Client: The target is a DUF951 domain-containing protein from the Terrabacteria group: MADRPVLELWLGDVLQLRRSHPCGANTWQVVRLGADIGLVCRGCGRRVLIERRRLESRFVRFERRGDQALSAALVPVPRDSERSP

The starting nanobody is: QVQLVESGGGLVQAGGSLRLSCAASGSISNILYMGWYRQAPGKQRELVATINSGGSTVYADSVKGRFTISRDNAKNTVYLQMNSLKPEDTAVYYCRHYILPSYGLEAYWGQGTQVTVSS

The two are predicted to dock like this:
């Protein structure tokens, strides 16, 4: 059986997640790529770090795609993993 | 609003060097990435180099070992030192900044500076 496709994320992606943020917005922007994904709420600016698997389980759709070239150049993840902004 | 101004382009013989600068002005906060892209005639724009807020750098394979990106945070300026230039480096070079203000990631382009490398 084929594995499930991995969700490919690009820096600057704007995406919708199933749960609304308390500010009423449900759209987020990708601002960090790594072992965990950095997101910013498009409604209030709150910044969170989320595991890829958790993000994938909540993912609805992309609203706008980000910068593929920059994102491809950033793989593999920098060694500063585990530090939050 | 953020404005990006590139400088330092020009005509140079193969094997020569140029240093590009890109100064950012305006309402600047939380710059996450600064980078250089280039576009040769008839080709798609490609990433050349990027530097993040922590100083980590990434280069396209075609320029590794020849180009060095750096930044001066006090001046909100990014530089591209281009050594051992080749005719295939001929392109318009654009700087781009990714800025994270309160409400999301914003990306800005400069207007570009021409680099021409003669054989």
């Amino acid at each position: 059986m084929a594995d499930r496709p991995v969700l490919e994320l690009w820096l600057g992606d704007v995406l919708q997640l199933r749960r609304s943020h308390p500010c009423g917005a449900n759209t987020w922007q990708v601002v960090r790529l790594g072992a965990d994904i950095g997101l910013v709420c498009r409604g209030c600016g709150r910044r969170v770090l989320i595991e890829r698997r958790r993000l994938e389980s909540r993912f609805v759709r992309f609203e706008r795609r980000g910068d593929q070239a920059l994102s491809a150049a950033l793989v593999p993840v920098p060694r500063d993993s585990e530090r939050s902004p | 609003q953020v404005q990006l101004v590139e400088s330092g382009g020009g005509l140079v013989q193969a094997g020569g060097s140029l240093r590009l600068s890109c100064a950012a002005s305006g309402s600047i906060s939380n710059i996450l990435y600064m980078g250089w892209y280039r576009q040769a005639p008839g080709k798609q724009r490609e990433l050349v180099a990027t530097i993040n807020s922590g100083g980590s750098t990434v280069y396209a394979d075609s320029v590794k070992g020849r180009f060095t990106i750096s930044r001066d945070n006090a001046k909100n300026t990014v530089y591209l030192q281009m050594n051992s230039l080749k005719p295939e480096d001929t392109a318009v070079y654009y700087c781009r900044h990714y800025i994270l203000p309160s409400y999301g990631l914003e990306a800005y382009w400069g207007q570009g500076t021409q680099v021409t490398v003669s054989s």

Consultant: Every structure and binding outcome we discuss comes from a prediction model, not from measurement.

Client: Numbering sequentially along each chain, what does Asn52Asp do in the nanobody's CDR2?

Consultant: The predicted binding stays about the same. The starting design has no reliable placement on the target, and turning this amide into a negative charge doesn't supply one. The starting sequence remains our template, the best design so far.

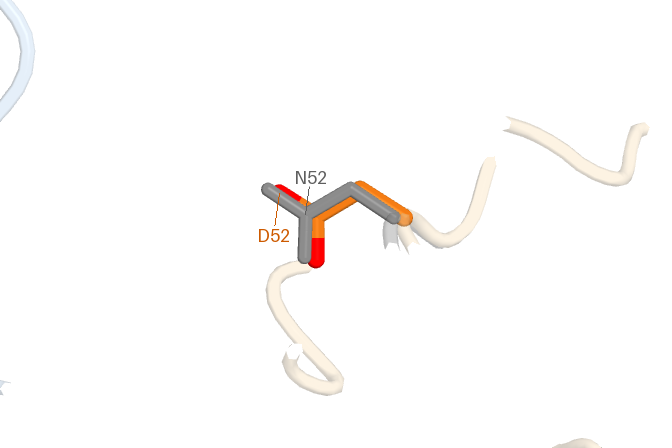
Asn52Asp, with no target residue near enough to draw; close-ups show the old side chain in gray, the new one in orange and target residues in blue. Throughout, dashed lines are the polar contacts of just the one model drawn; the description keeps to bonds found in a majority of the models.

Client: What about Pro101Arg, in CDR3?

Consultant: The modelled interaction gets stronger. The nanobody now settles into a defined position, with Arg101 just brushing the target's Arg47. So faint a contact between like charges hardly explains the gain; removing proline's backbone constraint may let the loop fit. This mutant becomes the template.

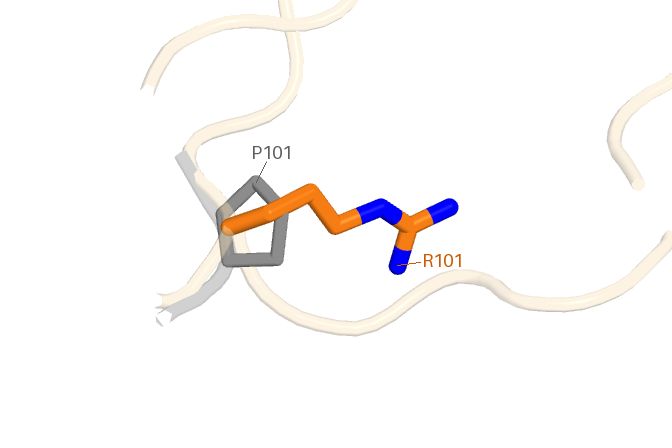
Pro101Arg, with no target residue close enough to show.

Client: How does Tyr98Asp+Leu100Ile fare, also in CDR3?

Consultant: It is a much poorer predicted binder, with no dependable placement. In the template, Tyr98 hydrogen-bonds to the target's Asp67 and rests against both it and Leu70, while Leu100 lies on the target's Val31 and Arg47. Aspartate could repel Asp67, and isoleucine's earlier branch could spoil the fit, but I can't separate the two effects.

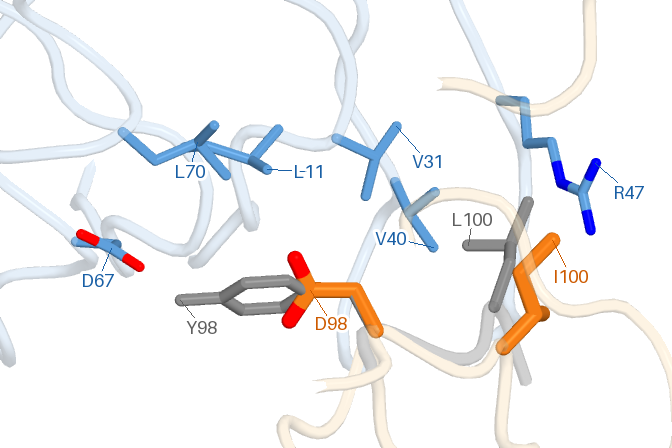
Tyr98Asp+Leu100Ile laid onto the earlier design's pose, with target Leu11, Val31, Val40, Arg47, Asp67 and Leu70.

Client: And Ser102Gly+Leu105Ser, further along that loop?

Consultant: The modelled interaction gets far weaker, and the position becomes uncertain. Ser102 only grazes the target's Val40 and Gly45, but Leu105 sits against its Leu11 and Val31 and makes a backbone hydrogen bond to its Gln29. I suspect the loss of leucine's hydrophobic bulk, though this pair doesn't isolate it.

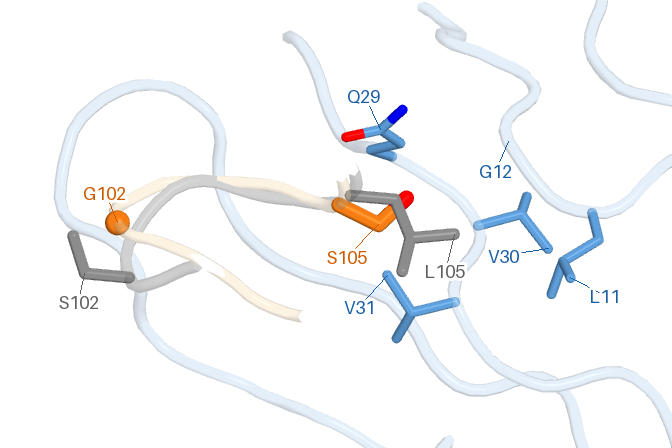
Leu105Ser, from Ser102Gly+Leu105Ser, with target Leu11, Gly12, Gln29, Val30 and Val31.

Client: What happens with Val58Ile+Ser102Arg, in CDR2 and CDR3?

Consultant: That gives a better predicted binder. Val58 touches Ala73 on a target helix, and the larger isoleucine reaches Leu74 too. Arg102 skims the target's Val40 and Gly45 as serine does, and also Cys44. Either mutation could be responsible, and both go into the template.

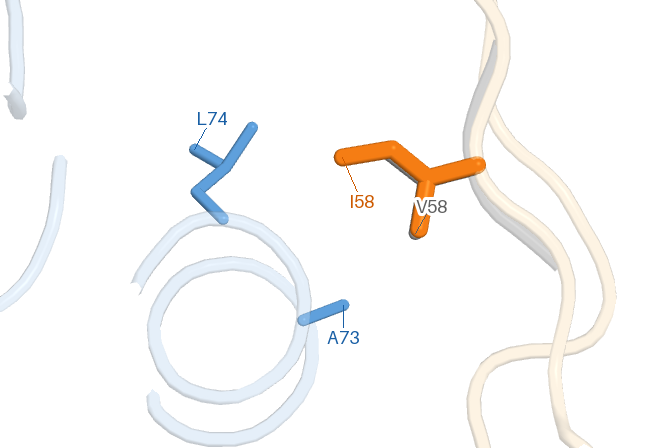
Val58Ile beside target Ala73 and Leu74.

Client: Suppose we make Leu105Gly by itself.

Consultant: Predicted binding weakens sharply, and the nanobody no longer docks convincingly. Glycine has no side chain to cover the target's Leu11 and Val31. Its backbone could in principle still bond to the target's Gln29, so the leucine side chain probably holds this stretch of loop in place.

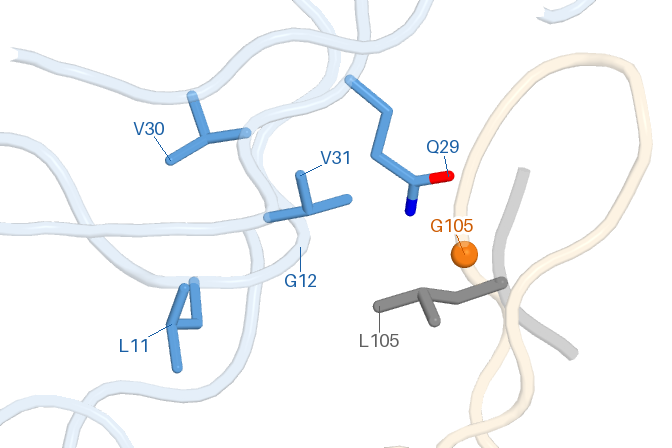
Leu105Gly with target Leu11, Gly12, Gln29, Val30 and Val31.

Client: What comes of Asn30Leu+Thr50Tyr, in CDR1 and CDR2?

Consultant: The mutant is a poorer predicted binder. Asn30's light touch on the target's Arg47 disappears with leucine. Tyr50 leans on the target's Leu70 just as threonine does, so its extra bulk finds no new partner. The contacts don't show which mutation costs more, and neither is kept.

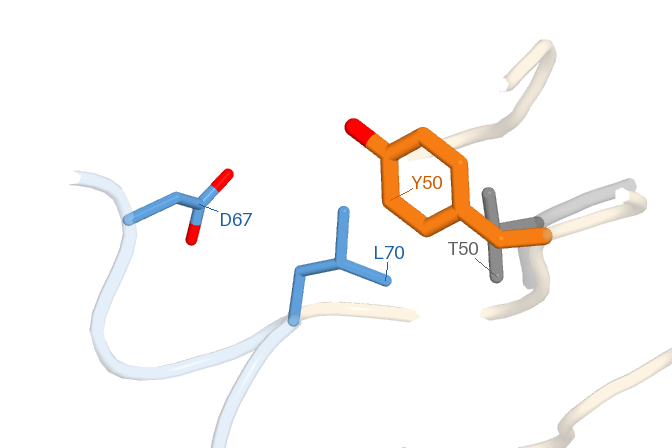
Thr50Tyr near target Asp67 and Leu70.

Client: How about Tyr98His?

Consultant: The modelled interaction strengthens. Histidine keeps tyrosine's hydrogen bond to the target's Asp67 and its packing against Asp67 and Leu70. It also touches the target's Leu11, while the nanobody's Leu105 comes off Val31. A smaller ring that can still donate a hydrogen bond may suit this partly acidic, partly hydrophobic spot. His98 joins the template.

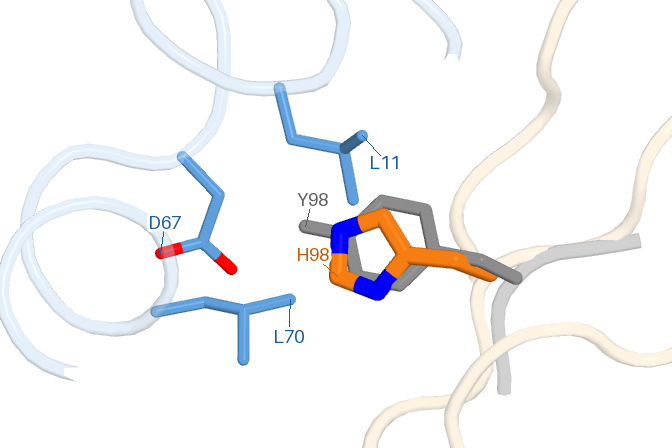
Tyr98His among target Leu11, Asp67 and Leu70.

Client: Then what does His98Tyr+Gly104Arg do?

Consultant: It weakens the modelled interaction. Tyrosine here makes the same contacts as histidine, target Leu11 included, so that contact alone can't explain histidine's advantage. Arg104, like glycine, only skirts the target's Gln29, Val40 and Arg42. The nanobody's Arg101 gains a backbone hydrogen bond to the target's Arg47, but its framework Tyr37 stops pressing on Asp67. Undoing the histidine may be enough to account for the decline, and the template stays.

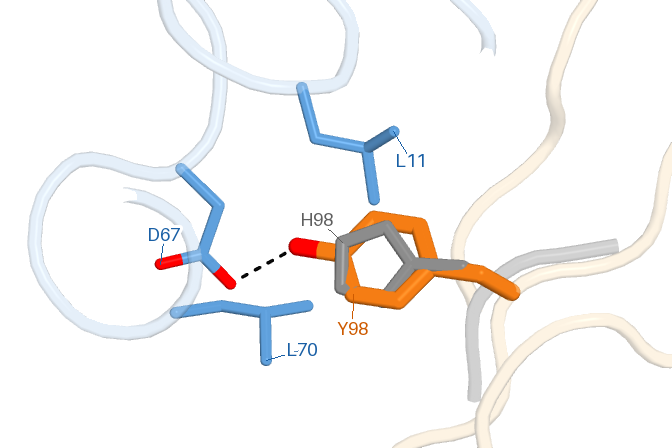
His98Tyr with target Leu11, Asp67 and Leu70.

Client: What is the effect of Tyr33Val, in CDR1?

Consultant: Predicted binding is much weaker. Tyr33 spreads across the target's Leu11, Leu70 and Leu74, whereas valine hardly reaches Leu11 and Leu70 and misses Leu74. The nanobody's Tyr37 also loses its packing on Asp67. Leu100 picks up the target's Pro78 and Leu105 regains Val31, without making up the loss. This leucine patch appears to need a broad side chain.

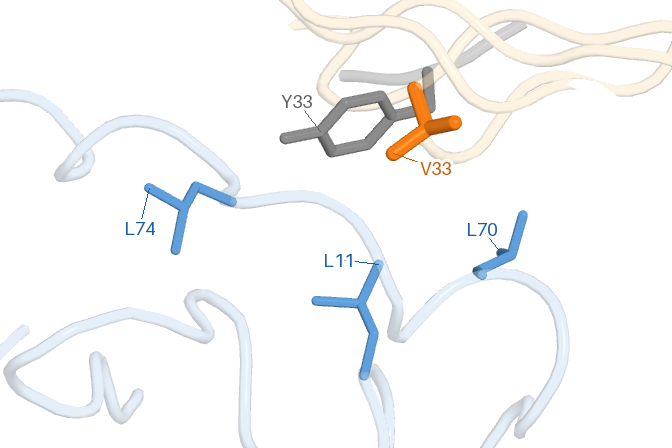
Tyr33Val against target Leu11, Leu70 and Leu74.

Client: And Met34Arg+Glu106Asp, in CDR1 and CDR3?

Consultant: This is a better predicted binder, and it becomes the template. Neither position touches the target consistently, before or after, so the contacts don't explain it. An indirect effect on loop shape is possible, but I can't credit either mutation alone.

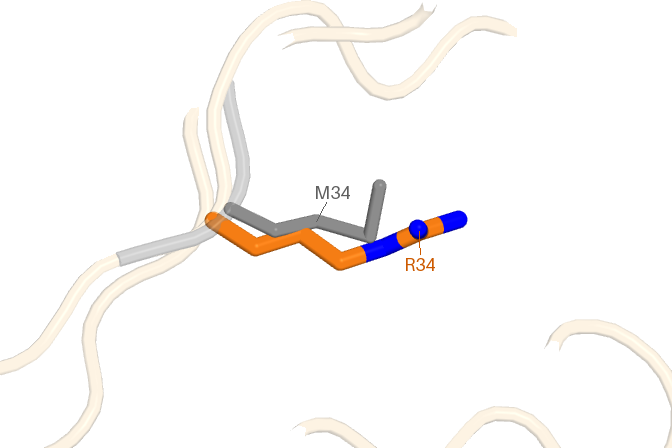
Met34Arg, with no target residue within drawing range.

Client: Where does His98Tyr+Gly104Asp leave us?

Consultant: With a far weaker modelled interaction. Tyr98 keeps the hydrogen bond to the target's Asp67 and the packing on Asp67 and Leu70, but lacks histidine's contact with Leu11. Asp104 stays loosely near the target's Gln29, Val40 and Arg42, losing glycine's slight touch on Val31. The nanobody's Arg96 also loses its salt bridge to Asp67, which plausibly matters, though either mutation could be the cause.

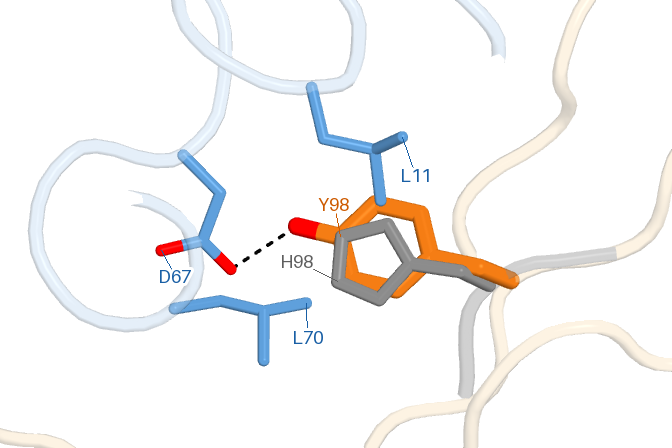
His98Tyr, from His98Tyr+Gly104Asp, with target Leu11, Asp67 and Leu70.

Client: What about Leu100Gly?

Consultant: The mutant is a far poorer predicted binder and has no settled position. Leucine lies against the target's Val31 and Arg47, whose long side chain offers a hydrocarbon surface despite its charged tip. Glycine removes that packing and probably loosens the loop as well.

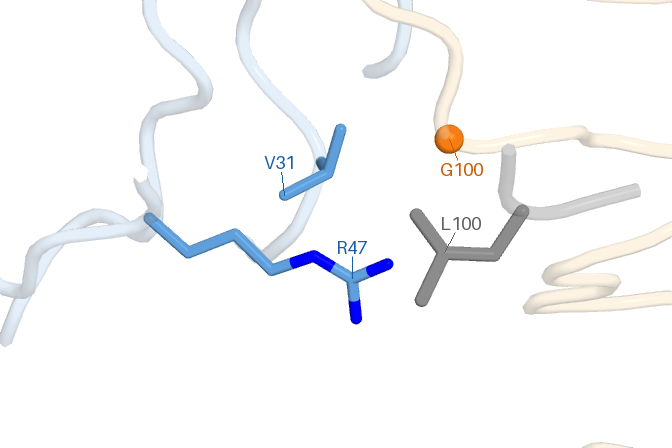
Leu100Gly next to target Val31 and Arg47.

Client: How does Leu105Gly behave on the present template?

Consultant: Again the modelled interaction weakens greatly, and the docking becomes unreliable. Here Leu105 rests on the target's Leu11 and keeps the backbone bond to Gln29, without packing on Val31. The gains made elsewhere apparently can't substitute for this leucine.

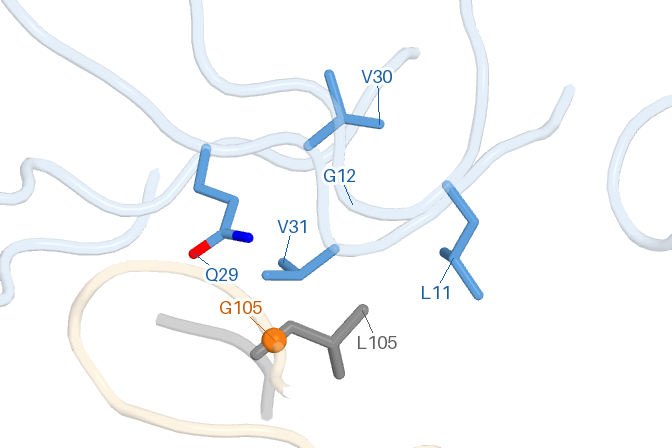
Leu105Gly laid onto the earlier design's pose, with target Leu11, Gly12, Gln29, Val30 and Val31.

Client: What does Arg102Tyr+Gly104Asn give?

Consultant: A much poorer predicted binder. Arg102 only brushes the target's Val40 and Gly45, while tyrosine nestles against Cys44 and Gly45 and hydrogen-bonds to the Cys44 backbone. Asn104 remains marginally near the target's Gln29 and Arg42, losing glycine's faint contacts with Val31 and Val40. These contacts don't explain so large a drop. The loop may need glycine's backbone freedom at 104, but each replacement there comes with another mutation.

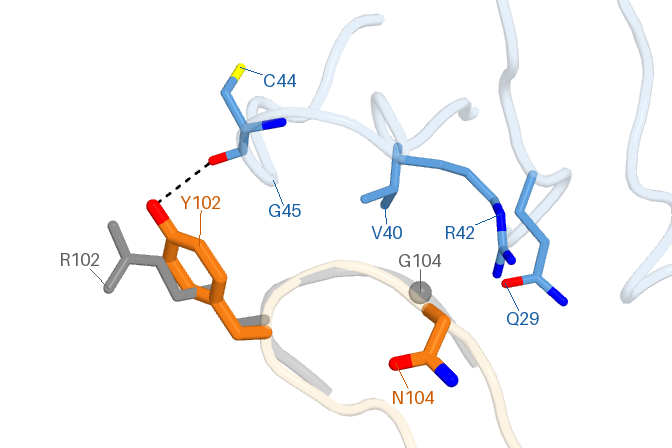
Arg102Tyr+Gly104Asn with target Gln29, Val40, Arg42, Cys44 and Gly45.

Client: And Leu105Gln?

Consultant: Predicted binding falls steeply, with no trustworthy placement left. Glutamine is roughly leucine's size, but its polar amide is a poor partner for the target's Leu11. Together with the glycine and serine mutants, this suggests the position needs hydrophobic character as well as bulk.

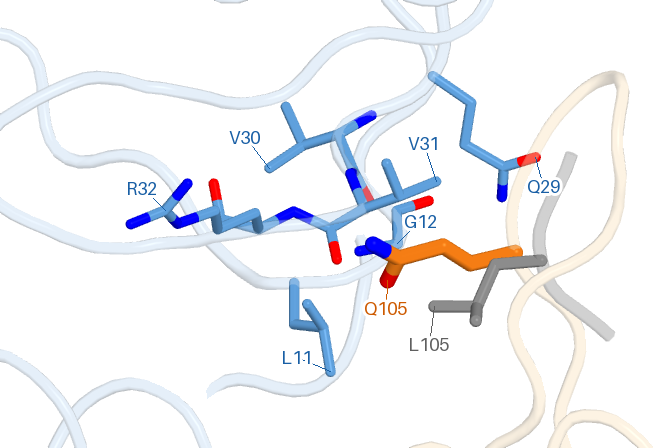
Leu105Gln laid onto the earlier design's pose, with target Leu11, Gly12, Gln29, Val30, Val31 and Arg32.

Client: How does Ile58Arg+Leu100Phe compare?

Consultant: The modelled interaction gets weaker. Arg58 keeps isoleucine's contact with the target's Ala73 but trades Leu74 for Val75. Phe100 retains the target's Val31 and Arg47 and adds Val40. Elsewhere, the nanobody's Tyr33 reaches the target's Val77, Ser56 meets Val75, and Asn52 hydrogen-bonds to the Val75 backbone. The added contacts may reflect a shifted, less favorable fit, but they don't say which mutation is responsible. Neither is kept.

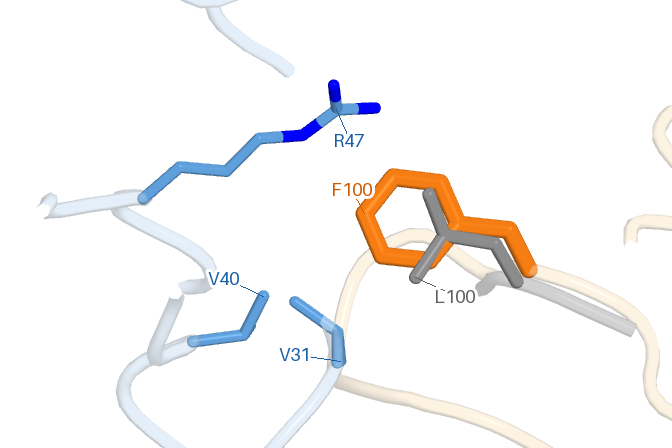
Leu100Phe with target Val31, Val40 and Arg47, the old binder laid onto the new pose.

Client: What happens with Ile58Val?

Consultant: Predicted binding is essentially unchanged, so the template keeps isoleucine. Valine still meets the target's Ala73 and gives up Leu74 at no clear cost. That hints that Ser102Arg drives the gain from Val58Ile+Ser102Arg, although the template has changed in between.

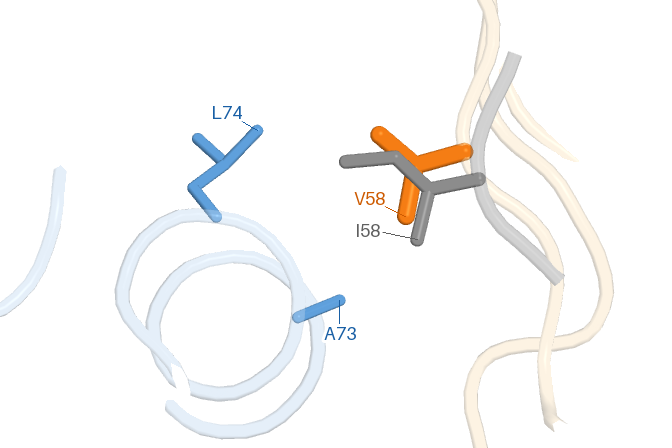
Ile58Val beside target Ala73 and Leu74.

Client: Which design is best overall?

Consultant: The template carrying Met34Arg+Val58Ile+Tyr98His+Pro101Arg+Ser102Arg+Glu106Asp. It is a far better predicted binder than the start, with a confidently modelled interface. Its sequence is: QVQLVESGGGLVQAGGSLRLSCAASGSISNILYRGWYRQAPGKQRELVATINSGGSTIYADSVKGRFTISRDNAKNTVYLQMNSLKPEDTAVYYCRHHILRRYGLDAYWGQGTQVTVSS

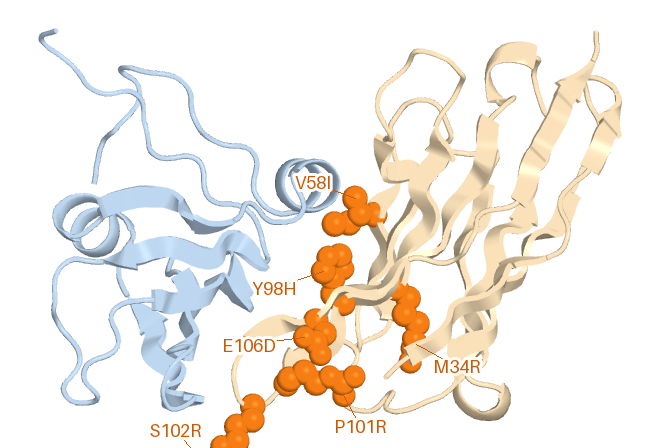
The whole final complex, with the target pale blue, the nanobody pale orange and side chains that differ from the start as orange spheres.

Client: So what does this target want from a binder?

Consultant: The predictions favor hydrophobic cover around a polar anchor. The nanobody's broad Tyr33 spans the target's Leu11, Leu70 and Leu74. Along the same target helix, framework Leu47 meets Ala69 and Leu70, Thr50 meets Leu70, and isoleucine or valine at 58 meets Ala73. The anchor is the target's Asp67, held by a salt bridge from the nanobody's Arg96 and hydrogen bonds from Tyr37 and His98, with histidine preferred to tyrosine at 98.

In CDR3, they favor leucine at 100, against the target's Val31 and Arg47, and at 105, against its Leu11 with a backbone bond to Gln29. The nanobody's Tyr103 covers the target's loop from Gly43 to Gly45, though no mutant tests it. Arg101 is favored over proline, and Arg102 and the Arg34 and Asp106 pair are worth keeping, although their contacts don't reveal why.

The predictions argue against shrinking the nanobody's Tyr33 or Leu100, or making Leu105 small or polar. Less certainly, they disfavor an acidic residue at 98, facing the target's Asp67, and any replacement of Gly104. Extra contacts alone are no guarantee of stronger predicted binding.